The target is ribosomal-protein-alanine acetyltransferase from Shimia thalassica.

Target sequence: MIPAGVLQFAPSTEASAIELAELRALAMKPGLTRLGRYDDTRVRSRFLETFSPEHTTQVLDNGLLAAFFVLREQDDHLLLDHLYVHPDWQGQNIGRRVINHVIDQSSTKGLPVRLMALKESPANQFYQSCGFHKTGETAFDILYERPLP

Starting binder sequence: MSEREVVKKFLMTEAFWDLMGNEEFREKFFEIYKEFDEELDKLEDRGMGGFEFNAKYAALVDKLDEEQFEELKELFLEYGKEAFEEVVEELR

Computed backbone of the complex, before any changes:
Amino acid sequence: MIPAGVLQFAPSTEASAIELAELRALAMKPGLTRLGRYDDTRVRSRFLETFSPEHTTQVLDNGLLAAFFVLREQDDHLLLDHLYVHPDWQGQNIGRRVINHVIDQSSTKGLPVRLMALKESPANQFYQSCGFHKTGETAFDILYERPLP
Amino acid sequence: MSEREVVKKFLMTEAFWDLMGNEEFREKFFEIYKEFDEELDKLEDRGMGGFEFNAKYAALVDKLDEEQFEELKELFLEYGKEAFEEVVEELR
Repeated sequence: MIPAGVLQFAPSTEASAIELAELRALAMKPGLTRLGRYDDTRVRSRFLETFSPEHTTQVLDNGLLAAFFVLREQDDHLLLDHLYVHPDWQGQNIGRRVINHVIDQSSTKGLPVRLMALKESPANQFYQSCGFHKTGETAFDILYERPLP
Repeated sequence: MSEREVVKKFLMTEAFWDLMGNEEFREKFFEIYKEFDEELDKLEDRGMGGFEFNAKYAALVDKLDEEQFEELKELFLEYGKEAFEEVVEELR
């Protein structure tokens, strides 16, 4: 486990695509392998098909890519989507550090934050601990919002 | 706690993942969920963190009909009886 230092949050570009695809592939590989569904090409092509560099933020630790996430500004909220943490930074609270960054963006922009979690995911308890409140549900997801203070 | 809630909790355990290492179990498990293959494929990229694959199957437990659900319970009892019954006892 590599202890994380001060994290830098940097925009991505089209040139980021390959490195981000590699991080996502590394993050998904253990789970997909346990399901017997891991494929080198498929896991990368699924990411590249929907990659949106203008909405994707890189999380850097001394210049090394530790994680990335998608944050979209909508008319009346910020939507946090797709967070992937590099396996070498697991156990470093990267998820909470990203949420704290997004909360700072929420305050700066004057917009609440929304996200969703799969109904059976332990992420539900995590988001509630970060101040998110359930606002609804779909067939598979719980919808959350963290209002402005 | 309902039987469906117990099954959802078992799906979220490491014991379930140990069973997935058994090819015969895994094939039978996927056969129970076969009608949801398209939904599961669409859900593959969903979720914060990208690692909650068992949560997708757990979320579908309420969509299984009674025959599919009974098959799933019987599969857990056949291959992982002690581990499954431990979850039953923990949730009583």

All structures and binding outcomes here are computed predictions, and none has been measured.

## Design 1: F30V, L43V, F53M

In the starting binder, the first reference, F30 rests on target L35, L43 on target F140, and F53 on target M28, G31, L32 and L35. Predicted affinity after these changes is lower. V43 still meets F140, but V30 only grazes L35, and M53 loses M28 and G31. Binder D41 also loses its salt bridges, so no single cause stands out.

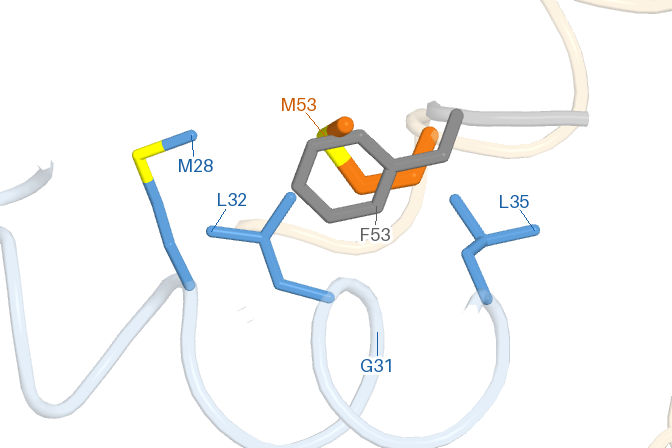
F53M beside target M28, G31, L32 and L35, with the old side chain gray, the new one orange and target residues blue. Only one of the repeated predictions is pictured each time, with dashes for its possible hydrogen bonds; the text goes by what most predictions agree on, which may be fewer bonds.

## Design 2: F30L

Only binder F30, the ring against target L35, changes. The variant is predicted to outperform the reference and replaces it. L30 hardly reaches L35, while binder M20 now meets target R34. Since valine also made little contact here, the contacts do not readily explain the gain.

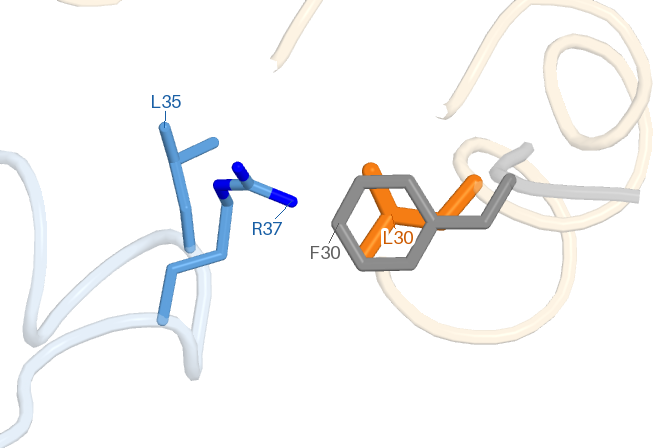
F30L with target L35 and R37.

## Design 3: E39L, E44A

Binder E39 lies against target F140, while E44 touches target L32 and forms salt bridges with target R37, R42 and R46. With these changes, the modelled grip is far worse, and no reliable pose emerges. Removing an acid from a cluster of arginines is a likely cause, although E39L may contribute.

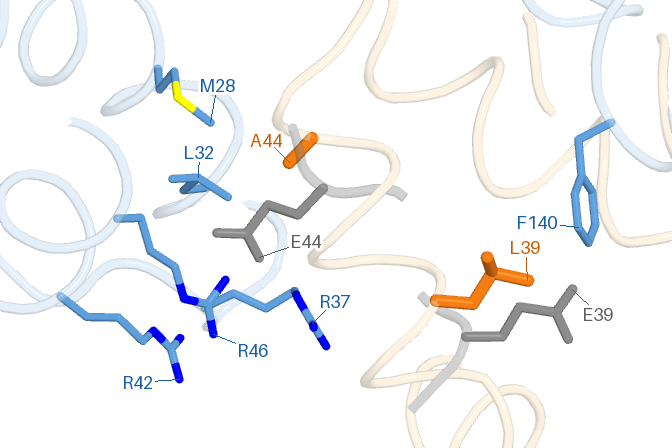
E44A and E39L with target M28, L32, R37, R42, R46 and F140.

## Design 4: G47M, F53E, A59T

Binder G47 grazes target H82, F53 covers target M28, G31, L32 and L35, and A59 just reaches target E120 and F140. The predicted verdict is an improved binder, which becomes the reference. M47 extends from the loop onto target L80, D81 and Y127. T59 hydrogen-bonds to the E120 backbone and rests on F140, while E53 keeps all its predecessor's partners except M28. Filling the space beside a glycine and adding a hydroxyl could both help, but neither is tested alone.

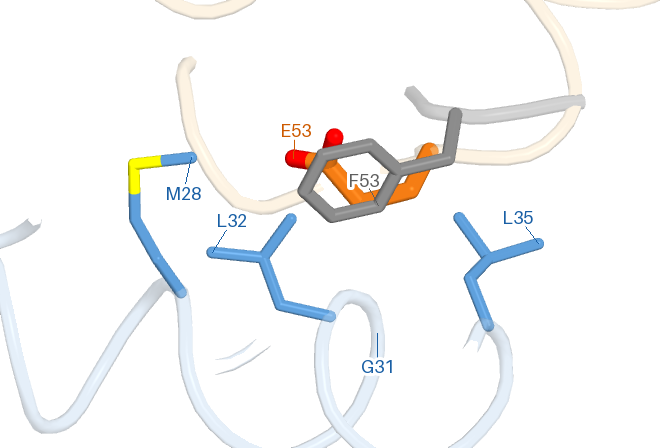
F53E with target M28, G31, L32 and L35.

## Design 5: L40D, D41Y

Binder L40 leans on target R37. D41 pairs with target R37 and R42 and has a backbone hydrogen bond with target R46. The changes weaken predicted affinity severely, leaving no dependable pose. An acid one position earlier apparently cannot make up for losing both the leucine's packing and the aspartate's salt bridges.

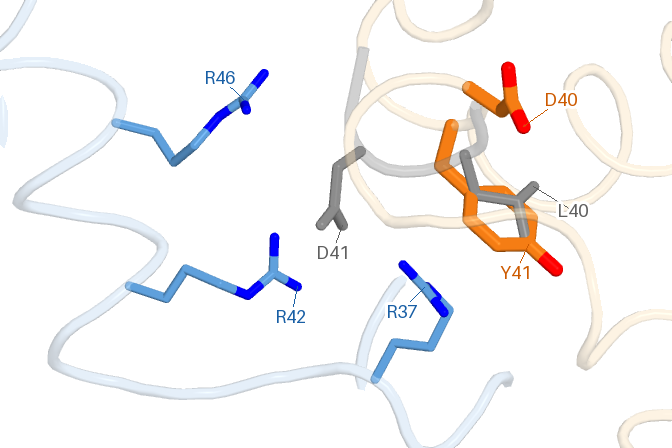
D41Y and L40D, laid onto the reference pose, with target R37, R42 and R46.

## Design 6: D45N

Binder D45 forms salt bridges with target R24 and R46 and a backbone hydrogen bond with target H82. Predicted affinity turns out about the same, and the reference stays. N45 merely lies against target R46. This charge seems dispensable, perhaps because binder D41 and E44 remain to offset the arginines.

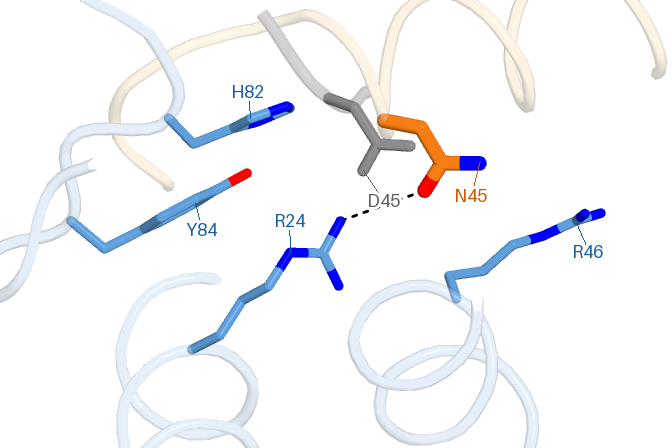
D45N with target R24, R46, H82 and Y84.

## Design 7: M12Q, E53L

Binder M12 brushes target E120 and P122, and E53 lies along target G31, L32 and L35. Once both change, the reference is predicted to be the better binder. Q12 gains a hydrogen bond to the E120 backbone, L53 keeps the same partners, and binder L40 leaves target R37. The contacts give no clear explanation, but a more hydrophobic residue at 53 brings no evident benefit.

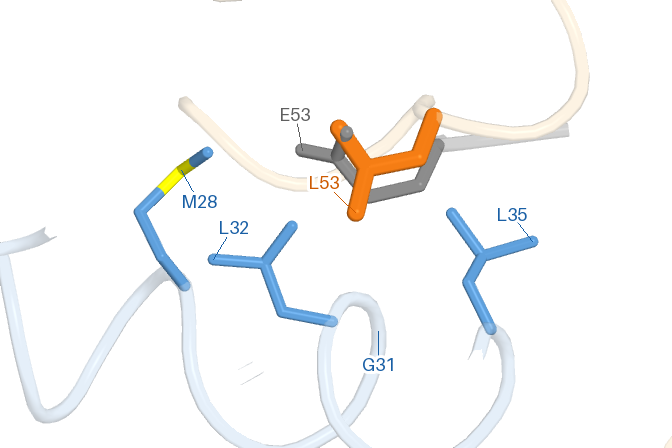
E53L with target M28, G31, L32 and L35.

## Design 8: E14Q, E44Q

Binder E14 scarcely touches target R34, whereas E44 rests on target M28 and pairs with target R42 and R46. With both acids turned to amides, the binder is expected to grip less well. Q14 has no lasting contact, and Q44 only skims its surroundings. Glutamine preserves glutamate's size, so the lost charge at 44 is the likeliest reason.

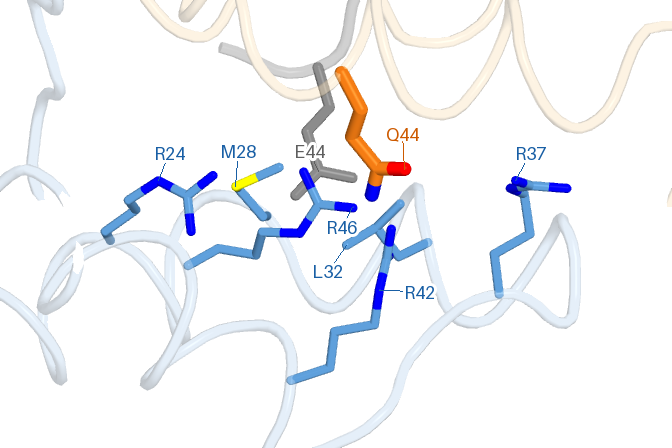
E44Q with target R24, M28, L32, R37, R42 and R46.

## Design 9: W17L, F51M, V87F

Binder W17 sits on target R34 and L35, F51 grazes target P122, and V87 makes no steady target contact. The computed verdict is an equivalent binder, so the reference stands. L17 keeps only R34, M51 settles on P122, and F87 stays out of the interface. Binder D18 gains a salt bridge to R34. Either the large rings matter little, or gains and losses cancel.

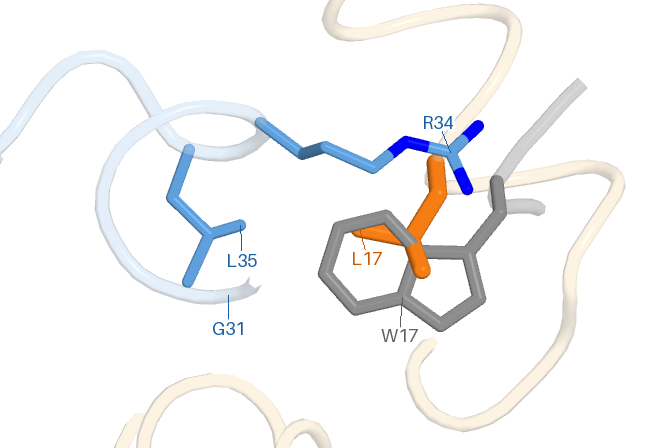
W17L with target G31, R34 and L35.

## Design 10: K28A, E52D

Binder K28 has no stable contact with the target, and E52 lies on target P122. The pair improves predicted affinity and is carried forward. D52 retains P122 and hydrogen-bonds to target S121, while A28 remains out of contact. The shorter acid may fit this target loop better, though alanine could also help by favoring its own helix.

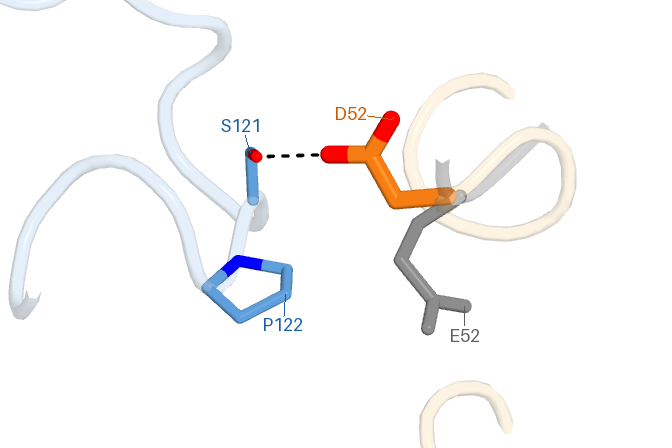
E52D with target S121 and P122.

## Design 11: M48P, F51M

Binder M48 rests against target L83, and F51 is only just in touch with target P122. Predicted affinity comes out higher, making this the reference. P48 lightly touches target L83, A123 and Y127, and M51 has no steady contact. Binder E44 gains a salt bridge to target R24, while D52 loses its hydrogen bond. Proline restricts the backbone and may hold the loop in a useful shape, but its effect is not isolated.

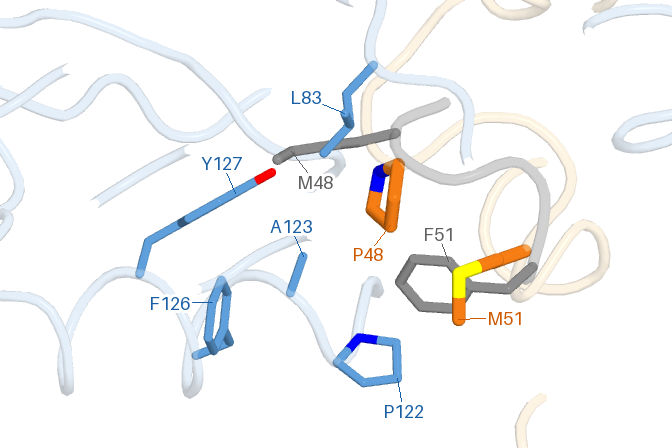
M48P and F51M with target L83, P122, A123, F126 and Y127.

## Design 12: R46Q, P48E

Binder R46 stretches across target M116 and L118 to a salt bridge with target D141, and P48 skims target L83, A123 and Y127. The reference is predicted to outperform this variant. Q46 barely reaches D141, and E48 makes the same faint contacts as proline. Glutamine lacks arginine's reach and charge, and removing proline may loosen the loop.

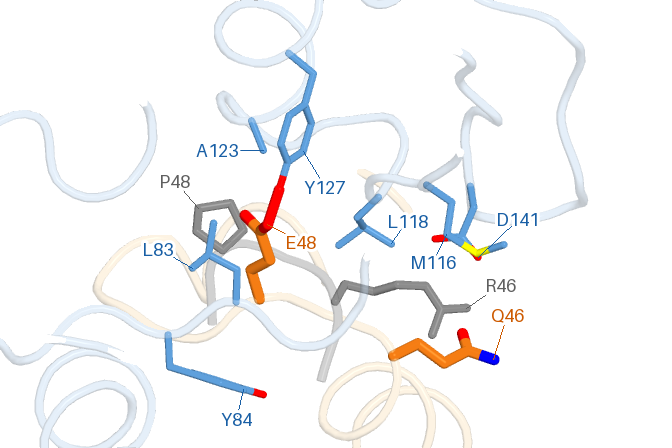
P48E and R46Q with target L83, Y84, M116, L118, A123, Y127 and D141.

## Design 13: L43Q, Y57W

Binder L43 packs against target L118 and F140, and Y57 against target L35. With these changes, the predicted grip is much weaker. W57 still meets L35, but Q43 barely engages either partner, and binder D37 and L40 lose their hold on target R37. A polar amide probably suits the hydrophobic patch poorly, and the larger tryptophan may disturb its neighbors.

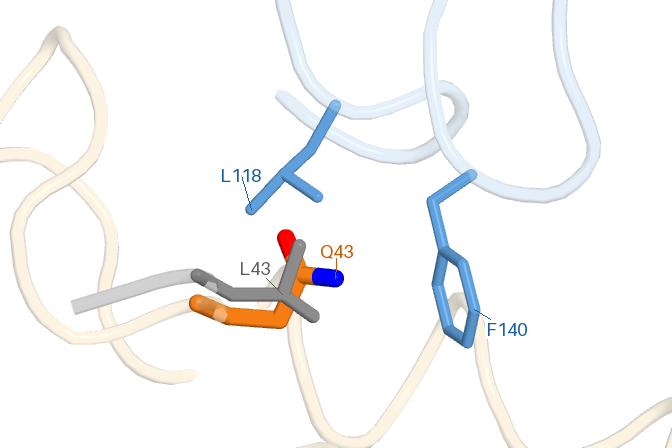
L43Q with target L118 and F140.

## Design 14: K8N, Y57I

Binder K8 forms a salt bridge with target E120, and Y57 contacts target L35. The modelled result is an impaired binder. I57 keeps L35, but N8 offers E120 only a neutral hydrogen bond, and binder T59 loses its bond to the E120 backbone. Weaker pairing with this acid is a plausible cause, though losing tyrosine may also matter.

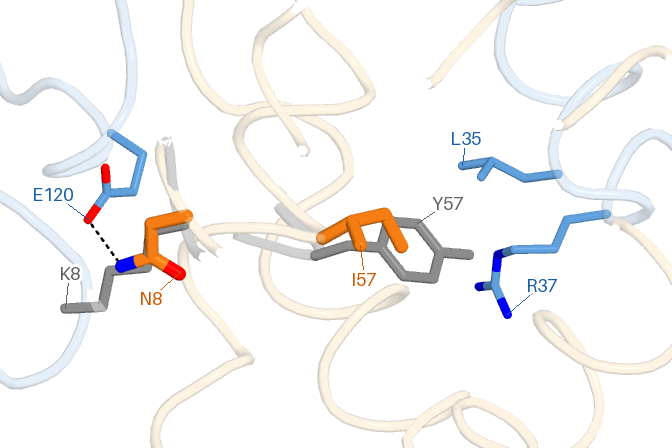
K8N and Y57I with target L35, R37 and E120.

## Design 15: D41H, E44R, K63D

Binder D41 pairs with target R37 and R42, E44 with target R24 and R42, and K63 lies on target F140. These changes sharply weaken predicted affinity, and no trustworthy pose remains. Removing both acids and placing an arginine among the target's arginines probably turns attraction into repulsion. The share due to K63D is unknown.

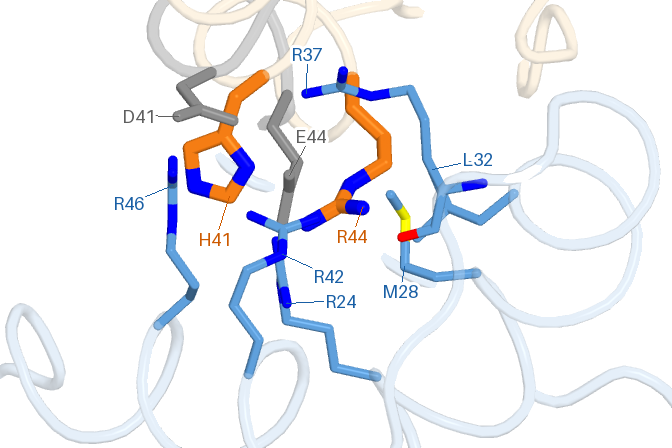
E44R and D41H, laid onto the reference pose, with target R24, M28, L32, R37, R42 and R46.

## What the predictions favor

Design 11 is the best overall, with a confidently modelled interface and far better predicted binding than the start. It carries K28A, F30L, G47M, M48P, F51M, E52D, F53E and A59T.

Final sequence: MSEREVVKKFLMTEAFWDLMGNEEFREAFLEIYKEFDEELDKLEDRMPGGMDENAKYATLVDKLDEEQFEELKELFLEYGKEAFEEVVEELR

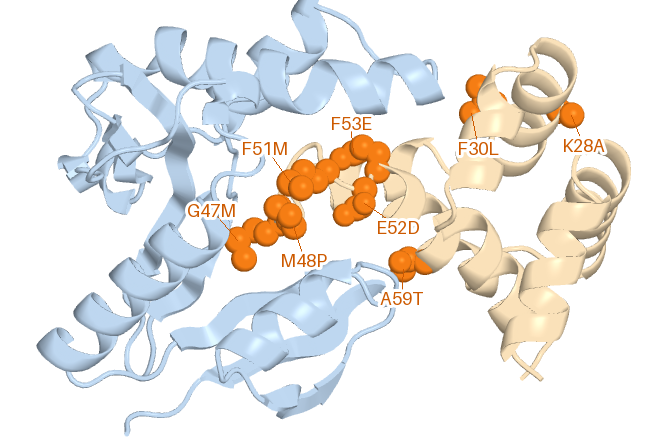
The final complex, with the target pale blue, the binder pale orange and side chains that differ from the start as orange spheres.

Most changes were tested in groups, so individual preferences are inferences. Above all, the predictions favor acids at binder positions 41 and 44, facing target R24, R37, R42 and R46. Every design that replaces either fares worse, whereas the charge at 45 appears optional.

In the binder's loop, they favor arginine at 46 reaching target D141, methionine at 47 against target L80 to L83, and proline at 48, while G49 keeps a backbone hydrogen bond with target L83. Leucine at binder 43 suits target L118 and F140. Binder K8, D52 and T59 supply a positive charge, a short acid and a hydroxyl around target E120 to P122. Near target L35, the favored binder residues are leucine at 30, glutamate at 53 and tyrosine at 57.

The predictions argue against neutral or positive replacements for the two key acids, smaller or polar residues at binder 43, and giving up the basic side chains at binder 8 and 46.